# Side-chain changes in a nanobody modelled against a Paenibacillus peptidase A2 domain-containing protein

A loop leucine, surrounded by aromatic side chains of the starting binder, marked the site on the target, a Peptidase A2 domain-containing protein from Paenibacillus. The binder was a 112-residue nanobody (VHH). All structures and binding effects described here were computed, and none was measured.

Target sequence: MKLNMIYGLPFVDAVFSHRGKEITVSNVLIDTGSATTLLSAEIALELGLEPELTDTIQTMRGVGGKEFVYEKNLDKLTLDSASILEYTIQIGDMDYGIHINAIIGTDFLTNAKIVVDLSELEIYVKVK

Starting nanobody: EVQLVESGGGLVQAGGSLRLSCVASGITIGGSIMAWYRQPPGNERDWVATIFSSTTLYADSVKGRFTVSRDNAKNTLYLQMNSLEPEDTATYYCWDFGNKIWGQGTLVTVSS

Predicted structure:
Amino acid sequence: MKLNMIYGLPFVDAVFSHRGKEITVSNVLIDTGSATTLLSAEIALELGLEPELTDTIQTMRGVGGKEFVYEKNLDKLTLDSASILEYTIQIGDMDYGIHINAIIGTDFLTNAKIVVDLSELEIYVKVK
Amino acid sequence: EVQLVESGGGLVQAGGSLRLSCVASGITIGGSIMAWYRQPPGNERDWVATIFSSTTLYADSVKGRFTVSRDNAKNTLYLQMNSLEPEDTATYYCWDFGNKIWGQGTLVTVSS
Repeated sequence: MKLNMIYGLPFVDAVFSHRGKEITVSNVLIDTGSATTLLSAEIALELGLEPELTDTIQTMRGVGGKEFVYEKNLDKLTLDSASILEYTIQIGDMDYGIHINAIIGTDFLTNAKIVVDLSELEIYVKVK
Repeated sequence: EVQLVESGGGLVQAGGSLRLSCVASGITIGGSIMAWYRQPPGNERDWVATIFSSTTLYADSVKGRFTVSRDNAKNTLYLQMNSLEPEDTATYYCWDFGNKIWGQGTLVTVSS
């Protein structure tokens, strides 16, 4: 899968699936500096992943400081040829000054065995 | 002590408008995830709207009619309700996801 380099940052498309709904999300940042995977609240609502009273609330630190997120169990997250079922994601506001719809962190990259090749500007699933 | 206090409820005719306020004390609500819920008579609490730092989410039943907003300087959450219908009759509560607290509620009655 090719990386789309925007402002020197690596972006891809990824597929988020929940309760029989499936959205191909563009402007997904590959972020080896993030330990967690995040989805914008607007897209999460389209998937039926709105905040609920019993949801776990976490704080995260980003460029803009401290923000709150809620956690959901997503039915499936697909990046390139890799899919992970029943995946816990964080959901919140993506107001970072650039257009970001989701962030794929090292949690997903390591679980899905993704290689990020910045010399060839691509990602792929490691074979073997 | 942390408190959320709703106000602005009342009796209004169908097609009318109301603005609800939720004033927070003992906490700062700017940056938290805040929401409005409503409980119709004899029913469970239903989600109405949620606000993050800048993003707002709405239940389908109120989208286009209700607007949630926040004034950080006044530590106040608002719900602007337009084109009110009898089905909007409920006690309206604000909720702070970060602190896990409810307000005491404000009653809205929409007559036909």

Residues were numbered sequentially along each chain, without an antibody numbering scheme. The leucine, target Leu53, touched binder Tyr37, Trp95 and Trp102. CDR1 lay against target Phe68 and Val69, CDR2 stretched from the helical Ala41, Glu42 and Leu45 to Asp93, and CDR3 reached the loop from Pro51 to Asp55. Each candidate carried one change and was compared with the incumbent, the best design up to that point.

## I33W

Binder Ile33, in CDR1, packed against target Phe68 and Val69. The I33W variant's predicted affinity sank far below the incumbent's. The complex could not be modelled with confidence, so any contacts of the tryptophan were unknown. Its indole may have been too bulky for the space.

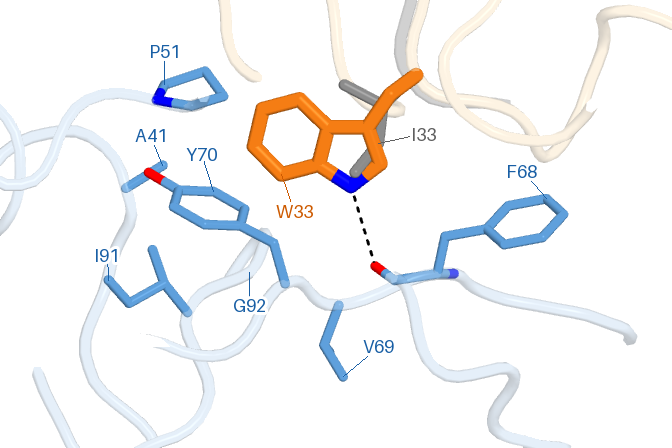
I33W near target Phe68, Val69 and Tyr70, with the old side chain gray, the new one orange and target residues blue. Dashes in these pictures mark polar contacts in a single prediction; the text counts only contacts that most of the models share.

## F52L

In CDR2, binder Phe52 touched target Ala41, Tyr70, Gly92 and Asp93. The binder with F52L was predicted to outbind the incumbent and replaced it. Leucine kept Ala41 and Gly92 but no longer reached Tyr70 or Asp93. A smaller hydrophobic side chain probably fitted more comfortably, despite touching less of the target.

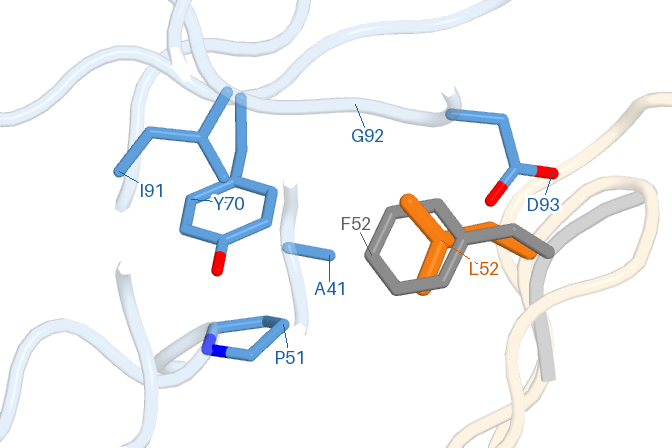
F52L with target Ala41, Tyr70, Gly92 and Asp93.

## G98V

Binder Gly98, in CDR3, only grazed target Ile57 and Phe68. Versus the incumbent, now carrying F52L, G98V bound better in the prediction and was also carried forward. Valine packed on Phe68, while binder Ser32 lost its packing there and binder Ser54 lost a hydrogen bond to target Asp93. The added nonpolar surface against the ring apparently outweighed those losses.

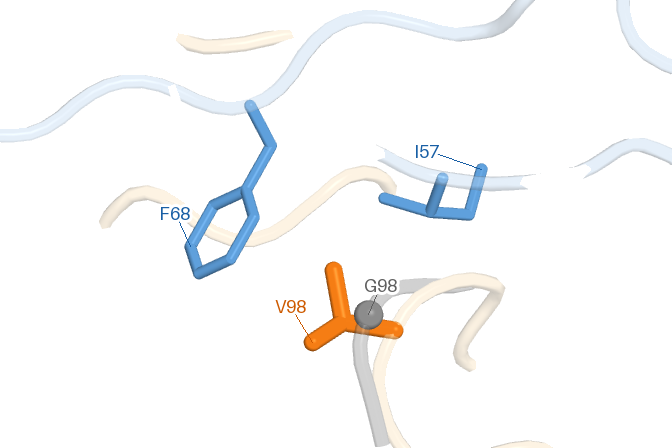
G98V beside target Ile57 and Phe68.

## L57F

Binder Leu57, in CDR2, rested on target Ala41, Leu45 and Pro51. The L57F variant's computed affinity fell below the incumbent's. Phenylalanine kept those partners and added Glu50, but binder Ile33, Trp47 and Leu52 lost target Val69, Leu45 and Ala41, respectively. The ring seemed to gain its place at its neighbours' expense.

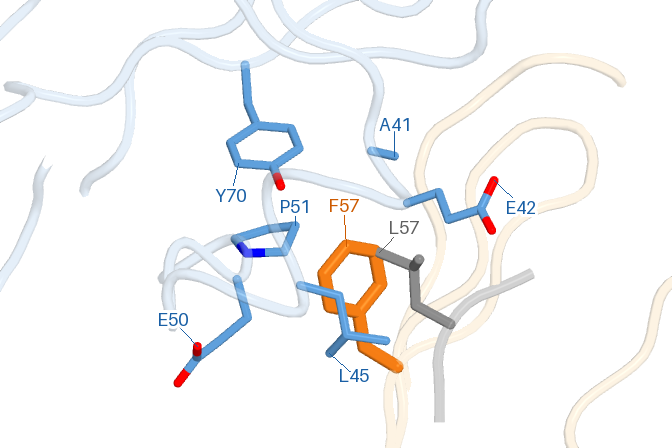
L57F with target Ala41, Leu45, Glu50 and Pro51.

## L52W

L52W replaced the binder leucine that touched target Ala41 and Gly92. This candidate was predicted to underperform the incumbent by a wide margin. Tryptophan contacted target Ala41, Pro51, Tyr70 and Asp93 and hydrogen-bonded to the Phe68 backbone. However, binder Ile33 lost target Val69, and binder Ser53 lost its backbone hydrogen bond to Asp93. As with phenylalanine, a large ring probably crowded the position.

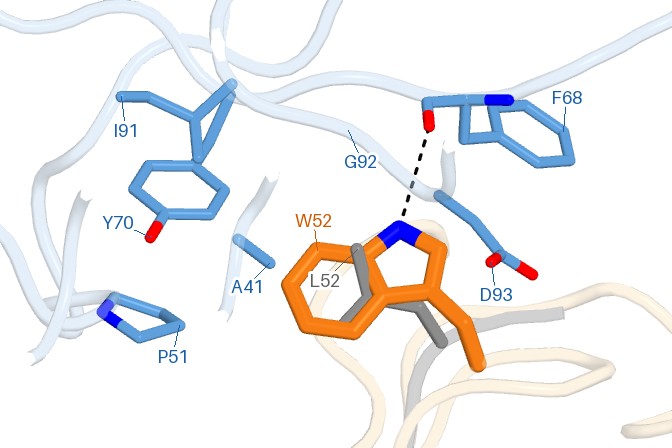
L52W among target Ala41, Pro51, Phe68, Tyr70 and Asp93.

## V98A

V98A shortened the binder side chain packed on target Phe68. Versus the incumbent, it was modelled to bind worse, so valine stayed. Alanine still touched Phe68, but a lone methyl group presumably covered less of the ring, consistent with the earlier advantage of valine over glycine.

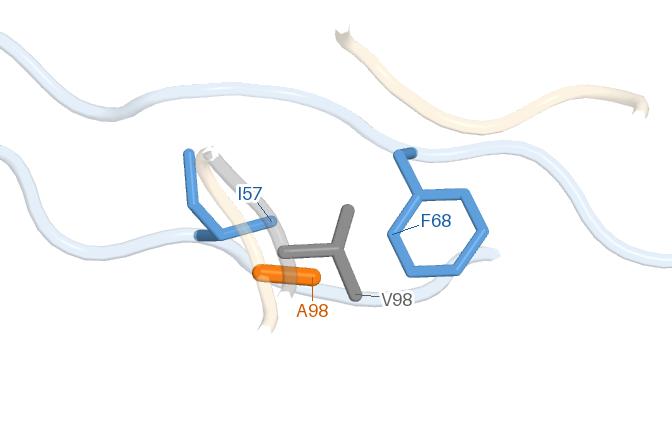
V98A next to target Ile57 and Phe68.

## G31D

Binder Gly31, in CDR1, made only marginal contact with target Phe68. The G31D variant's predicted affinity stayed about level with the incumbent's, and the change was not kept. Aspartate was equally peripheral, which probably left its charge in solvent.

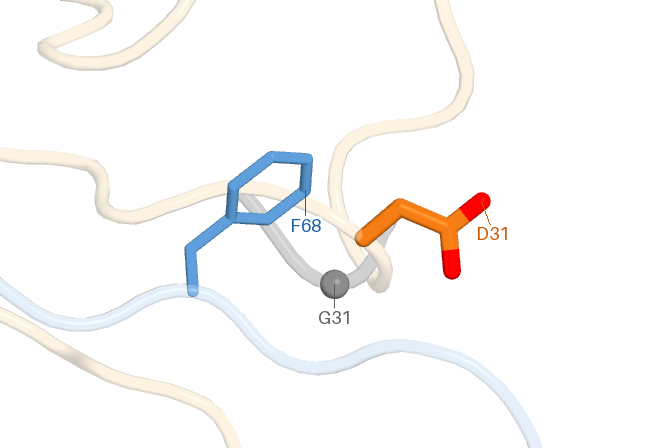
G31D near target Phe68.

## L52Q

L52Q put a polar amide in place of the binder leucine lying on target Ala41 and Gly92. The resulting binder was expected to underperform the incumbent severely. Glutamine hydrogen-bonded to the backbone of target Phe68 and Ile91 and packed on Tyr70 and Gly92. The Ala41 contact disappeared, as did backbone hydrogen bonds from binder Ser53 and Thr55 to target Asp93. The new bonds probably could not repay these losses and the cost of shedding water from the amide.

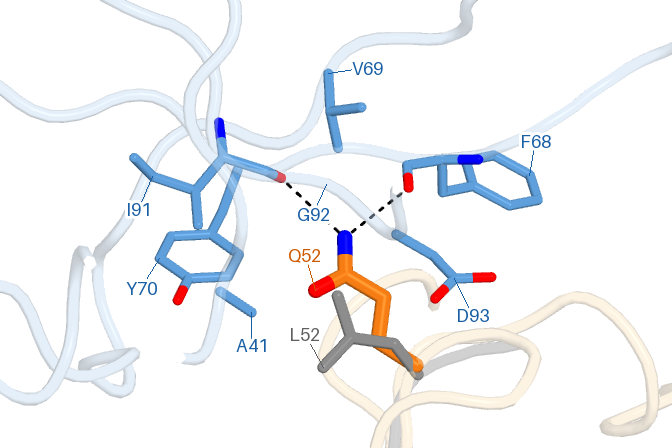
L52Q with target Phe68, Tyr70, Ile91 and Gly92.

## S32T

In the incumbent, binder Ser32 of CDR1 merely brushed target Phe68. S32T was predicted to bind about equally well, and serine was retained. Threonine hardly reached the ring either, so its extra methyl group seemed to contribute little.

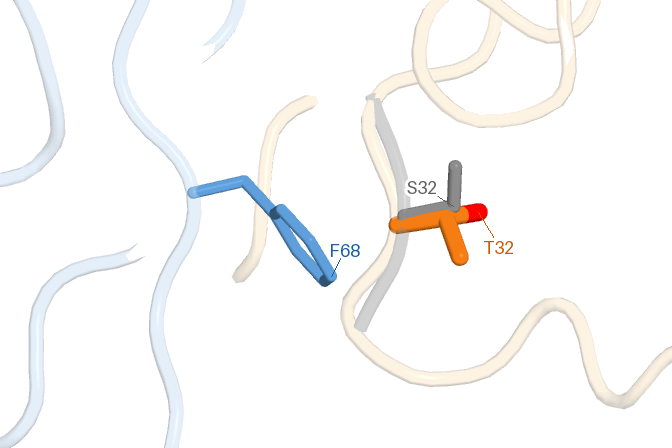
S32T near target Phe68.

## I33Y

I33Y exchanged the binder isoleucine on target Phe68 and Val69 for tyrosine. The variant's modelled affinity dropped below the incumbent's. Tyrosine kept both partners and added a hydrogen bond to the Phe68 backbone, so the contacts alone did not explain the decline. Together with tryptophan, it suggested a limit on size.

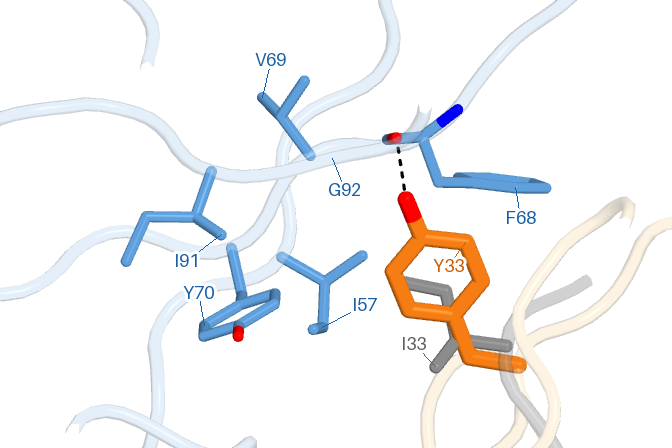
I33Y beside target Phe68 and Val69.

## L52K

L52K introduced a positive charge where binder Leu52 met target Ala41 and Gly92. The binder with this change was predicted to fall far short of the incumbent. Lysine formed salt bridges with target Glu67 and Asp93 and a hydrogen bond to the Phe68 backbone. It gave up leucine's packing partners, and binder Ser53 and Ser54 lost their backbone hydrogen bonds to Asp93. As with glutamine, polar bonding appeared to be a poor trade for a compact hydrophobic fit.

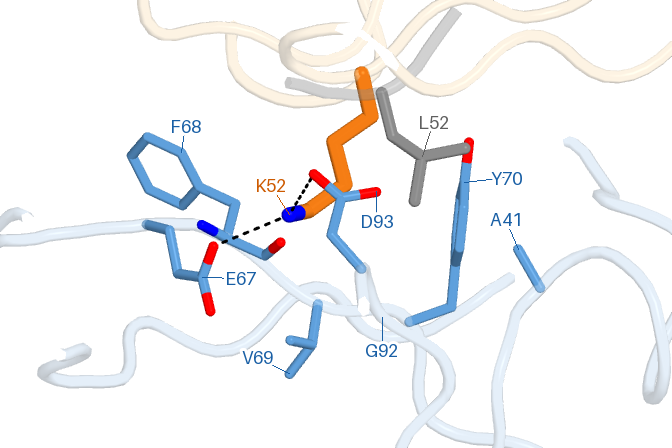
L52K with target Glu67, Phe68 and Asp93.

## L57H

L57H placed an imidazole where binder Leu57 touched target Ala41, Leu45 and Pro51. Versus the incumbent, it bound worse in the computation. Histidine retained only Leu45, and binder Trp47 lost target Leu45 and Glu50. A flat, polar ring probably matched this nonpolar patch less well than an aliphatic chain did.

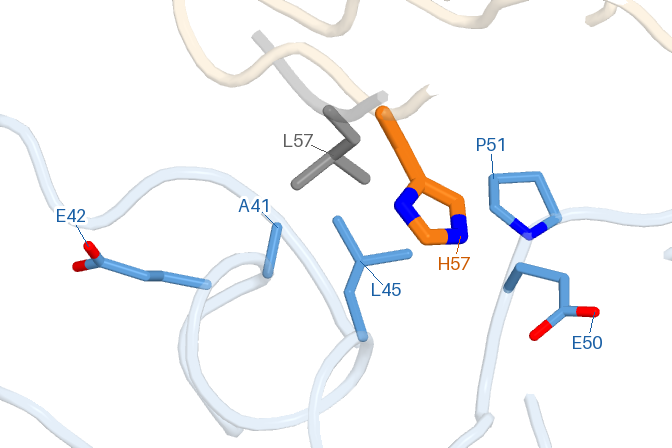
L57H near target Ala41, Leu45 and Pro51.

## F97Y

Binder Phe97, in CDR3, contacted target Pro51, Glu52, Leu53 and Ile57. The F97Y variant's predicted affinity rose above the incumbent's, and it became the new incumbent. Tyrosine kept only Pro51 and Ile57, while binder Trp47 gained packing on Pro51. No hydrogen bond from the hydroxyl to the target appeared, and the contacts did not clearly account for the gain.

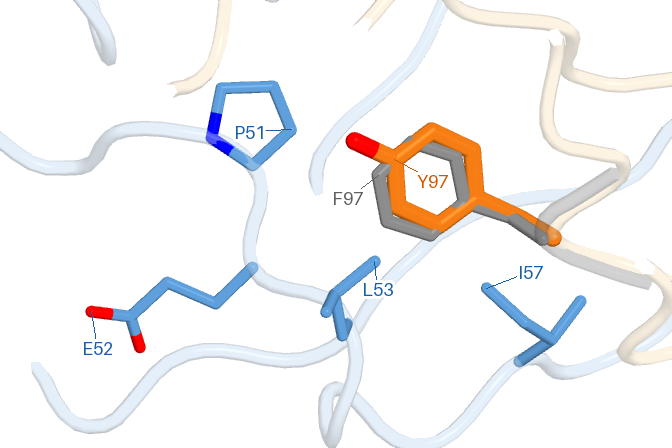
F97Y with target Pro51, Glu52, Leu53 and Ile57.

## L57Y

With F97Y in place, binder Leu57 touched target Ala41, Glu42, Leu45 and Pro51. The binder with L57Y was predicted to underperform the incumbent greatly. Tyrosine hydrogen-bonded to target Tyr70 and the Ala41 backbone and packed on Leu45, Glu50 and Pro51. Binder Trp47 lost its packing on those same residues, suggesting that a ring at position 57 had again displaced this framework neighbour.

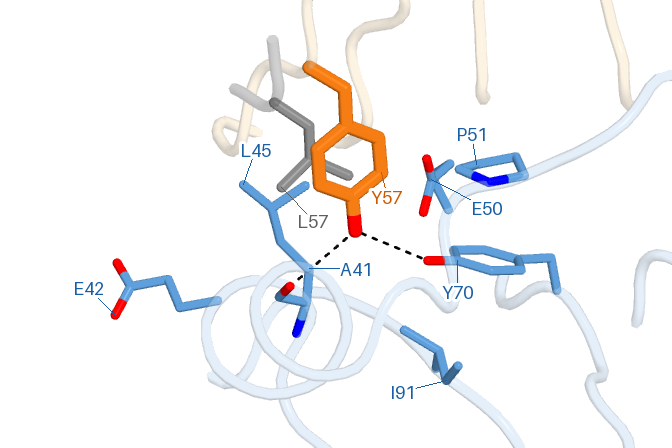
L57Y among target Ala41, Leu45, Glu50, Pro51 and Tyr70.

## L57I

L57I substituted an isomer for the binder leucine on target Ala41, Glu42, Leu45 and Pro51. Versus the incumbent, it was computed to bind about equally well, and leucine remained. Isoleucine preserved all those contacts, implying that size and aliphatic character mattered more than the branch point.

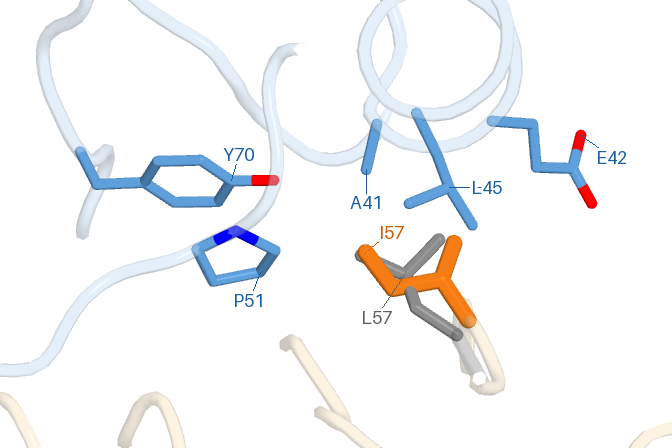
L57I with target Ala41, Glu42, Leu45 and Pro51.

## I33R

I33R put a long, charged side chain where binder Ile33 packed on target Phe68 and Val69. The variant's expected affinity sank far below the incumbent's. Arginine left both residues, forming a salt bridge with target Asp55 and packing on Tyr70. Binder Leu52 also lost target Ala41, and binder Tyr97 lost target Pro51. Like the aromatic replacements, arginine probably exceeded the space available.

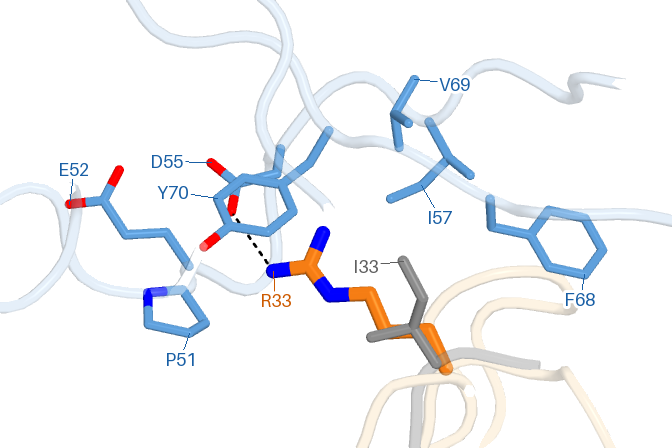
I33R with target Asp55, Phe68, Val69 and Tyr70.

## Final design

The best design combined F52L, G98V and F97Y. It was predicted to bind far better than the starting nanobody, and its interface was modelled with confidence.

Final sequence: EVQLVESGGGLVQAGGSLRLSCVASGITIGGSIMAWYRQPPGNERDWVATILSSTTLYADSVKGRFTVSRDNAKNTLYLQMNSLEPEDTATYYCWDYVNKIWGQGTLVTVSS

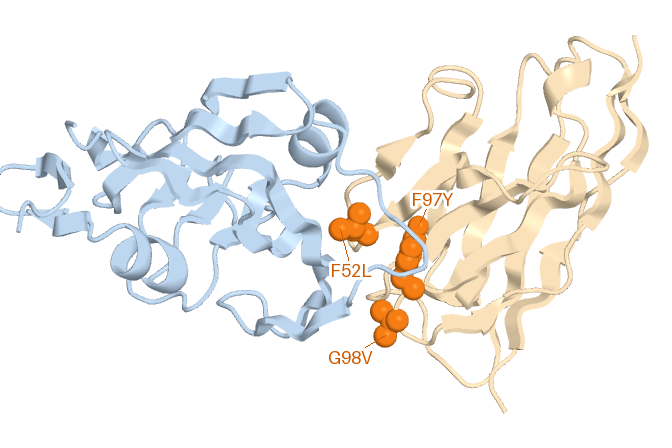
The final complex, with the target pale blue, the binder pale orange and side chains that differ from the start as orange spheres.

## What the predictions favored at this site

The predictions favored medium-sized aliphatic side chains at several binder positions: isoleucine at 33 against target Phe68 and Val69, leucine at 52 against Ala41 and Gly92, and leucine or isoleucine at 57 against the helix and Pro51. At binder position 98, valine was preferred to alanine or glycine for covering target Phe68. At 97, tyrosine was preferred to phenylalanine beside target Pro51 and Ile57. The peripheral binder positions 31 and 32 were indifferent to the changes tried.

Other contacts supported the final model but were never varied. Binder Tyr37, Trp95 and Trp102 surrounded target Leu53, while binder Trp47 and Thr50 packed on target Pro51. Binder Ser53, Ser54 and Thr55 hydrogen-bonded to target Asp93, and binder Lys100 to the backbone of target Leu53 and Asp55.

The predictions argued against aromatic rings at binder positions 33, 52 and 57, and against long polar or charged side chains at 33 and 52. Although the site was rich in acidic residues, new salt bridges and hydrogen bonds from these positions never made up for the loss of a compact hydrophobic side chain.